# Substitutions in a nanobody against an OHCU decarboxylase domain protein

The target is an oxo-4-hydroxy-4-carboxy-5-ureidoimidazoline (OHCU) decarboxylase domain-containing protein.

Target sequence: MAHKLPQIGVLQSLSEDAQTKTLDLLFEPSPAIHSTLLPVVRNAEYSSYSELIDECRPALFDLSSKSTPSNPNPVLLSVVGSHPRLGSKKVDSAQSASEQANLQGQGEQLTELNREYEEKFPGLRFVVFVNGRGRPEIMKDMRARIDRGDFAMEVDAALEAMCDIAKDRASKLLA

Starting nanobody, numbered sequentially along the chain: QVQLQESGGGLVQPGGSLRLSCAASGTDISYSLMGWYRQAPGKERELVASIYGASITGYAESVEGRFTISRDNVKNTLYLQMNSLKPEDTAMYYCRDFFTESWGQGTQVTVSS

Backbone model:
Amino acid sequence: MAHKLPQIGVLQSLSEDAQTKTLDLLFEPSPAIHSTLLPVVRNAEYSSYSELIDECRPALFDLSSKSTPSNPNPVLLSVVGSHPRLGSKKVDSAQSASEQANLQGQGEQLTELNREYEEKFPGLRFVVFVNGRGRPEIMKDMRARIDRGDFAMEVDAALEAMCDIAKDRASKLLA
Amino acid sequence: QVQLQESGGGLVQPGGSLRLSCAASGTDISYSLMGWYRQAPGKERELVASIYGASITGYAESVEGRFTISRDNVKNTLYLQMNSLKPEDTAMYYCRDFFTESWGQGTQVTVSS
Repeated sequence: MAHKLPQIGVLQSLSEDAQTKTLDLLFEPSPAIHSTLLPVVRNAEYSSYSELIDECRPALFDLSSKSTPSNPNPVLLSVVGSHPRLGSKKVDSAQSASEQANLQGQGEQLTELNREYEEKFPGLRFVVFVNGRGRPEIMKDMRARIDRGDFAMEVDAALEAMCDIAKDRASKLLA
Repeated sequence: QVQLQESGGGLVQPGGSLRLSCAASGTDISYSLMGWYRQAPGKERELVASIYGASITGYAESVEGRFTISRDNVKNTLYLQMNSLKPEDTAMYYCRDFFTESWGQGTQVTVSS
């Protein structure tokens, strides 16, 4: 059973295991996410989860600053790859399953777009904050980003989406 | 109907600056993936700058550091600030909305002494 988010004011003082489980609720279960973001959790006493996630953002973007299309940072790739593919029937978390609920059906079209994206951007996975959008809008977004063909922008888009997703998850878990 | 209308092109000396505008109607470009392309005579169109979401931007290597893409969501307008212009920047410049697959008519930029 996934636990509710702890009160933000006590998070810094909790055990590492509890802090790690909190990161799993906000992001995905990933050793790369843990190693990257546990220092952020421990560095300060935050007044809200939104503030915590805003401080996670620069730590995530530091991974991209030393990454190039020809030599991507392996830790970065592991972080981005922790999210399930859109339209996948194998979803590792309840939050991911809920976020993809509007994408059900015609999974072959999304499967082919995921393949095309990953061929265009070796090592990356398409990450987007769905925000309740349906399949046609998401497929237009995927197509537009494939057509743009900019690896560095895809890294930045994925990291930004991870932060937006984390804020949405925090909001829903606290409600 | 979606319309994209570019303006702000013209003749400028090397080292000069221009600001291109792309006014959009029939679509809200606030968080769309938008881009500026350019096409020199006898060459294919090339993407020179793109913007996605609030702040995610990308630039062709040949213009990075000199060109800045931005948008004004209130005016529904995309911009390209072009500084330190070179003769090689001479081209017809086009605005593109990747979501609607729409193009503007283009605005000519000519950099010449």

All structures and binding effects described here come from computer prediction, not laboratory measurement.

## Arginine in place of Tyr52

In the starting design, our reference, CDR2 residue Tyr52 hydrogen-bonds to the target's Asp141 and Arg145 and rests against Ala157. Does arginine here improve complementarity?

No, predicted binding worsens, and the mutant cannot be placed reliably on the target. Arginine could pair with Asp141, but it probably suffers from giving up the aromatic ring and bringing positive charge beside Arg145.

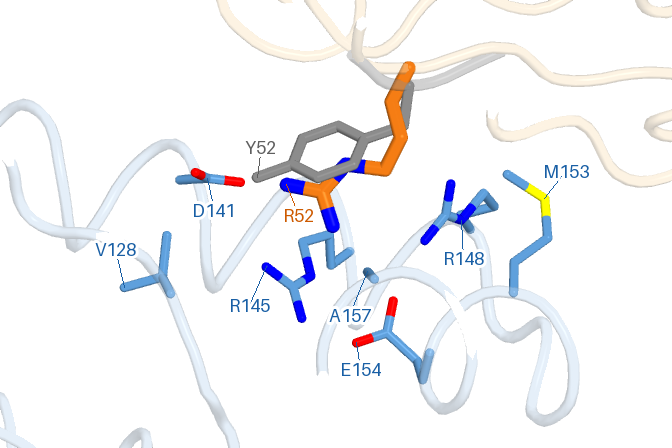
Arginine in place of Tyr52, overlaid on the reference pose near target Asp141, Arg145 and Ala157, with the old side chain gray, the new one orange and target residues blue. The close-ups each come from a single predicted structure, whose polar contacts are dashed; some don't hold up in repeat predictions, and the text doesn't count them.

## Lysine in place of Tyr59

Tyr59, in CDR2, has no consistent contact with the target. Is lysine here likely to hurt the interaction?

Yes, it is predicted to hurt, and the binding position becomes uncertain. The contacts do not explain why; perhaps the tyrosine supports the nanobody's own structure.

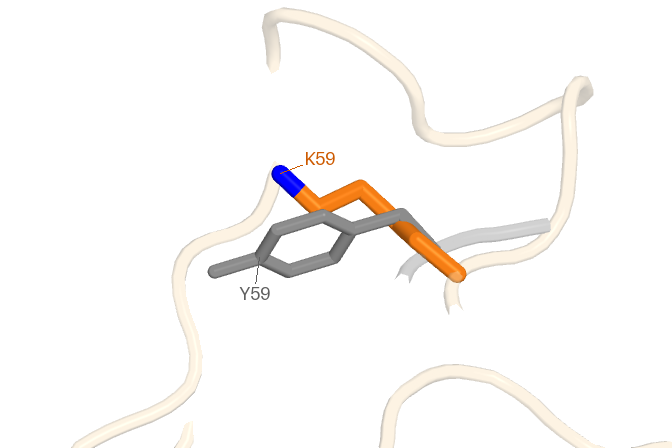
Lysine in place of Tyr59, overlaid on the reference pose, with no target residue near enough to draw.

## Methionine in place of Phe99

Phe99, in CDR3, leans against the target's Asp141. Methionine instead: keep or toss?

Keep; predicted binding improves, and this mutant becomes the reference. Met99 touches the same aspartate, so no new partner explains the gain. A flexible chain may simply fit there more comfortably than a rigid ring.

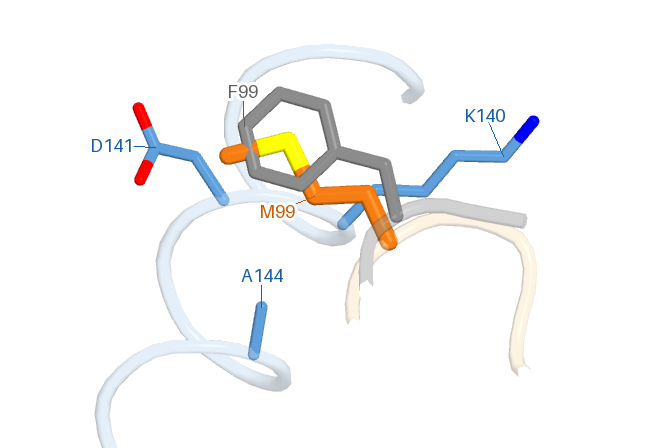
Methionine in place of Phe99, with target Lys140, Asp141 and Ala144.

## Glutamine in place of Leu33

Leu33, in CDR1, nestles against the target's Ala144, Arg145 and Arg148. Does glutamine make a better match?

No, predicted binding falls sharply, and no convincing arrangement emerges. Although arginine has a charged tip, its stem is hydrocarbon. These stems and the alanine probably form a greasy patch ill suited to a polar amide.

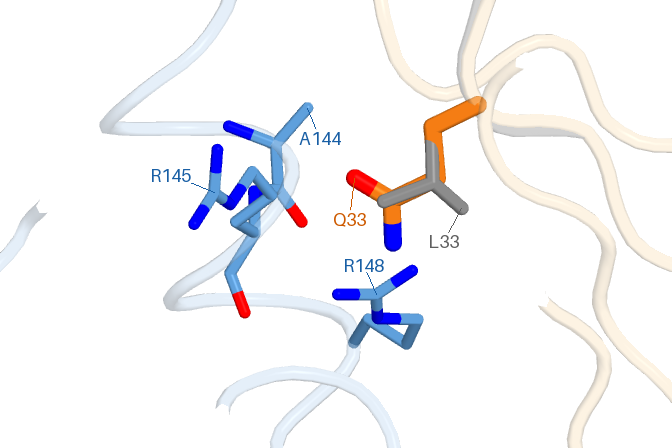
Glutamine in place of Leu33, overlaid on the reference pose beside target Ala144, Arg145 and Arg148.

## Leucine in place of Tyr52

The nanobody's Tyr52 offers both packing and hydrogen bonds to the target's Asp141 and Arg145. Would leucine harm the interaction?

Yes, the predicted harm is large, with no dependable binding position. Leucine is shorter and its side chain cannot hydrogen-bond. Taken with the arginine mutant, this suggests that the site wants a ring and a polar tip together.

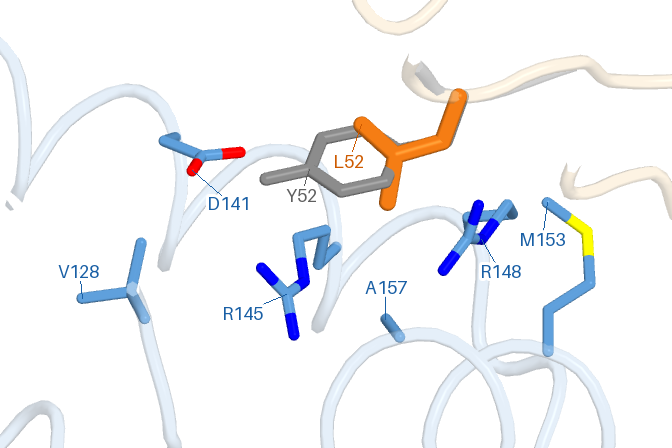
Leucine in place of Tyr52, with target residues including Asp141, Arg145 and Ala157.

## Arginine in place of Gly58

Gly58, in CDR2, only grazes the target's Asp150 and Met153. Is arginine here one to keep?

It is: predicted binding improves, giving a new reference. Arg58 lies against both residues and forms a salt bridge with Asp150, which apparently outweighs the nearby positive charge of target Arg148. Contacts with Met153 also shift, as the nanobody's Leu33 gains one while Ser50 and Ile56 lose theirs.

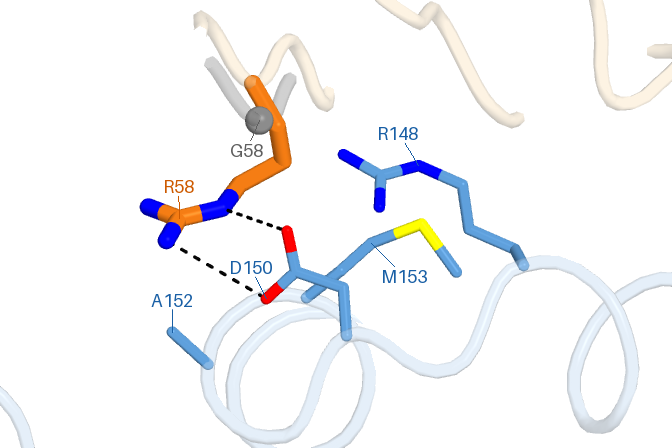
Arginine in place of Gly58, with target Arg148, Asp150, Ala152 and Met153.

## Arginine in place of Ile56

Ile56, in CDR2, sits against the target's Asp156 and Ala157. Does arginine complement this surface better?

No, predicted binding is much worse, and the nanobody finds no clear placement. Despite the neighboring acid, the spot probably needs compact, nonpolar packing against the helix, which a long charged chain supplies poorly.

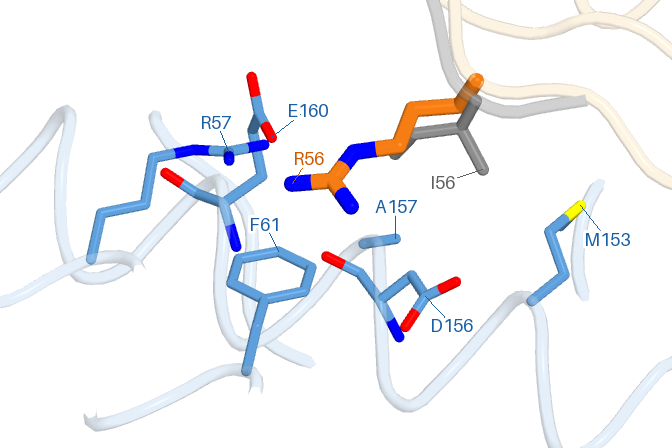
Arginine in place of Ile56, overlaid on the reference pose near target Met153, Asp156, Ala157 and Glu160.

## Serine in place of Phe98

Phe98, in CDR3, covers the target's Ala144 and Arg148. Should we expect serine to weaken the interaction?

Yes, the predicted loss is severe, and the complex is left poorly defined. Serine is likely too small to replace a ring that can shield alanine and lie along arginine.

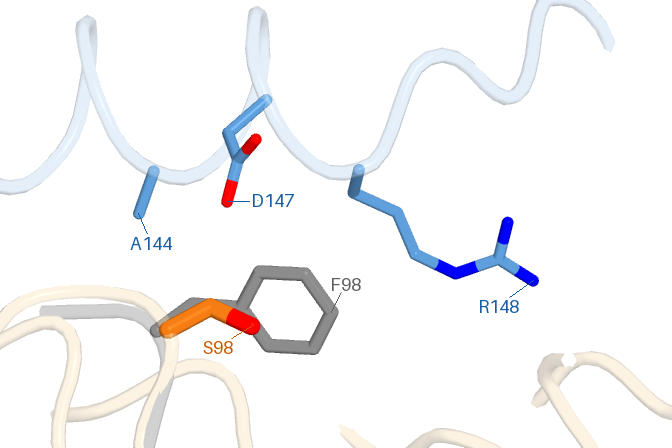
Serine in place of Phe98, overlaid on the reference pose beside target Ala144, Asp147 and Arg148.

## Glutamate in place of Leu33

The nanobody's Leu33 now touches target Met153 as well as Ala144, Arg145 and Arg148. Glutamate here: keep or toss?

Toss; predicted binding drops steeply, with no trustworthy placement. Nearby arginines do not guarantee a salt bridge. If this position meets their stems, glutamate would shed water only to bury its charge in nonpolar surroundings.

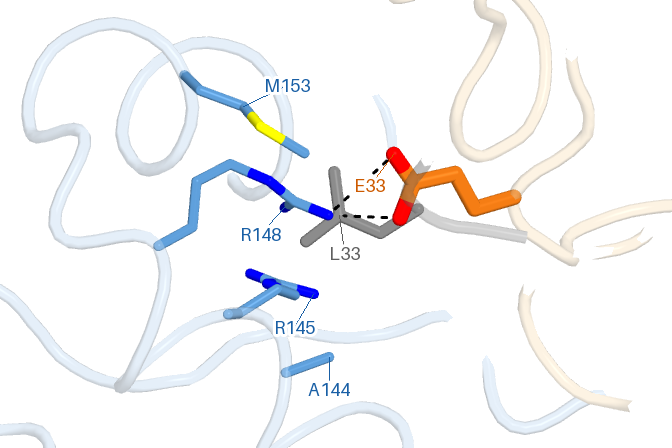
Glutamate in place of Leu33, with target Ala144, Arg145, Arg148 and Met153.

## Glycine in place of Ser50

In the reference, CDR2 residue Ser50 touches and hydrogen-bonds to the target's Arg148. Does glycine improve the fit?

No, predicted binding is far weaker. Gly50 makes no lasting target contact, and the nanobody's Arg58 loses its packing against Asp150. The small hydroxyl may hold Arg148 in position and thereby organize neighboring contacts.

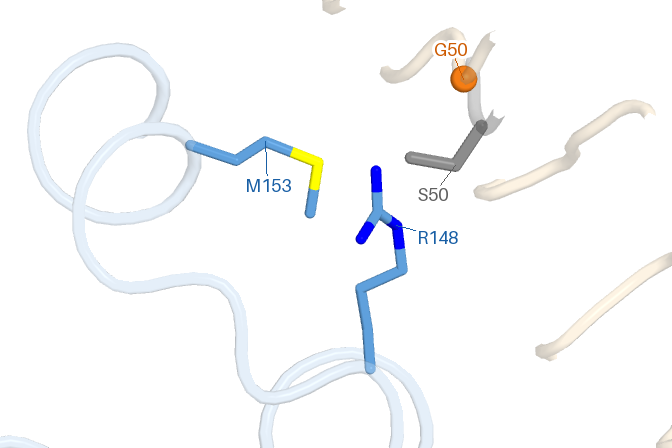
Glycine in place of Ser50, with target Arg148 and Met153.

## Lysine in place of Ala54

Ala54, in CDR2, does not regularly touch the target. Is lysine likely to do damage?

No, it is predicted to help, and the mutant becomes the reference. Lys54 reaches the target's Asp164 and forms a salt bridge. The likely advantage is a charge pair added at the rim without sacrificing existing packing.

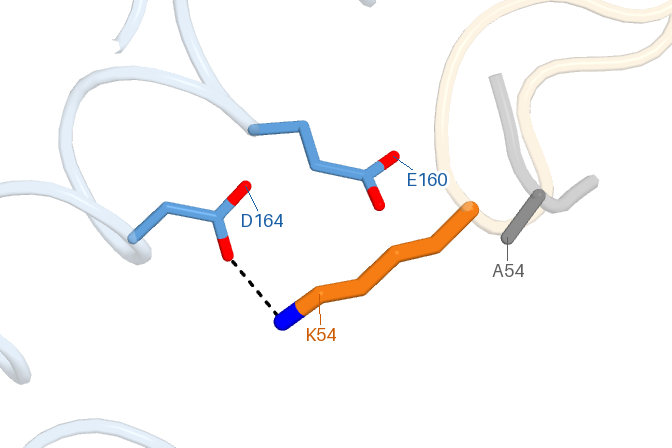
Lysine in place of Ala54, with target Glu160 and Asp164.

## Threonine in place of Leu33

The nanobody's Leu33 still lies among target Ala144, Arg145, Arg148 and Met153. Should threonine stay or go?

It goes; predicted binding is much poorer, and the docking is unresolved. Threonine is shorter than leucine and, like glutamine and glutamate, more polar. Together these mutants point to a need for nonpolar bulk.

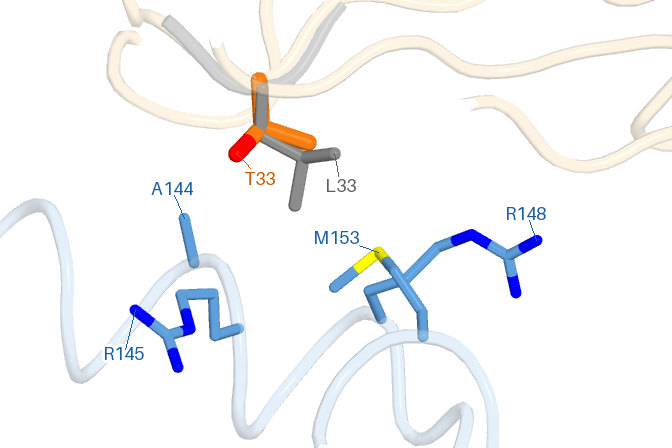
Threonine in place of Leu33, overlaid on the reference pose beside target Ala144, Arg145, Arg148 and Met153.

## Leucine in place of Phe98

In the current reference, the nanobody's Phe98 rests on target Arg148. Is leucine a better complement?

No, predicted binding worsens, though less drastically than with serine. Leu98 still touches Arg148, and the nanobody's Arg58 no longer sits near that like charge, yet this is not enough. Nonpolar bulk seems to do part of the job, while a flat aromatic face probably suits arginine better.

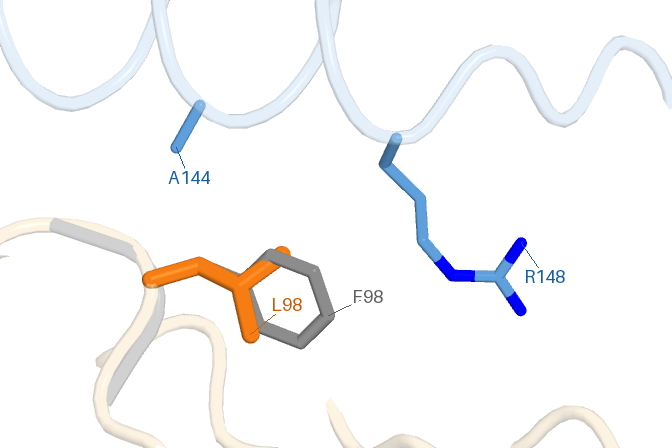
Leucine in place of Phe98, with target Ala144 and Arg148.

## Histidine in place of Ile56

The nanobody's Ile56 now meets target Asp156, Ala157 and Glu160. Might histidine hurt the interaction?

Yes, it is predicted to hurt badly, leaving the binding position in doubt. As with arginine, a larger, polar side chain seems unable to reproduce isoleucine's snug fit over Ala157.

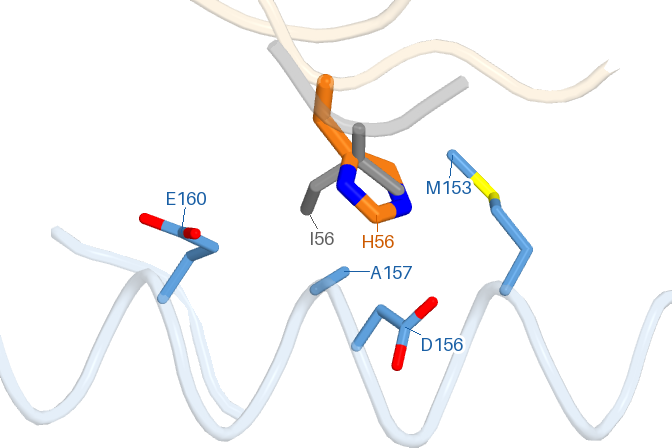
Histidine in place of Ile56, with target Met153, Asp156, Ala157 and Glu160.

## Asparagine in place of Ser55

Ser55, in CDR2, just brushes the target's Glu160. Asparagine: keep or toss?

Keep; predicted binding improves, and this becomes the reference. Asn55 has no persistent target contact, but the nanobody's Ser50 gains packing against target Arg148. The effect may be indirect, since asparagine often favors tight turns and could settle the loop.

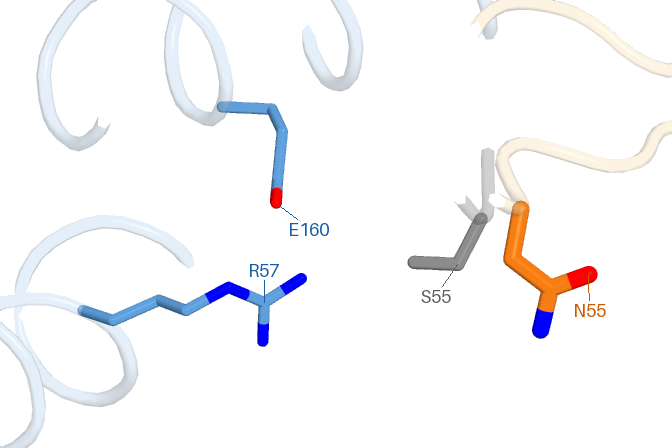
Asparagine in place of Ser55, with target Arg57 and Glu160.

## What this target wants from a binder

The best design carries Lys54, Asn55, Arg58 and Met99. Its predicted binding is far better than the starting nanobody's, although confidence in the modelled interface is only moderate.

Final nanobody: QVQLQESGGGLVQPGGSLRLSCAASGTDISYSLMGWYRQAPGKERELVASIYGKNITRYAESVEGRFTISRDNVKNTLYLQMNSLKPEDTAMYYCRDFMTESWGQGTQVTVSS

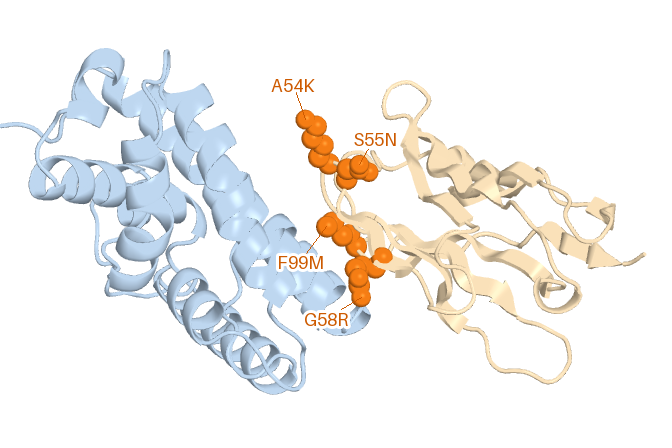
The final complex, with the target pale blue, the nanobody pale orange and the substituted side chains as orange spheres.

The predictions favor preserving a core on the target's helical surface around Ala144, Arg145, Arg148 and Ala157. On the nanobody, that means nonpolar bulk at Leu33 and Ile56, an aromatic ring at Phe98, a hydrogen-bonding ring at Tyr52, and Ser50's small hydroxyl for target Arg148. Framework Leu47 also meets that arginine, but its importance is untested.

Around this core, they favor flexible Met99, loop residue Asn55 and positive side chains that reach target acids from previously underused positions. Arg58 pairs with target Asp150. Lys54 pairs with target Asp164 when introduced, though that bridge is not among the final model's steady contacts.

They disfavor polar or charged replacements for the nanobody's Leu33 and Ile56, removing the rings at 52, 59 or 98, and trimming Ser50 to glycine. A nearby opposite charge appears to be a poor reason to give up good packing.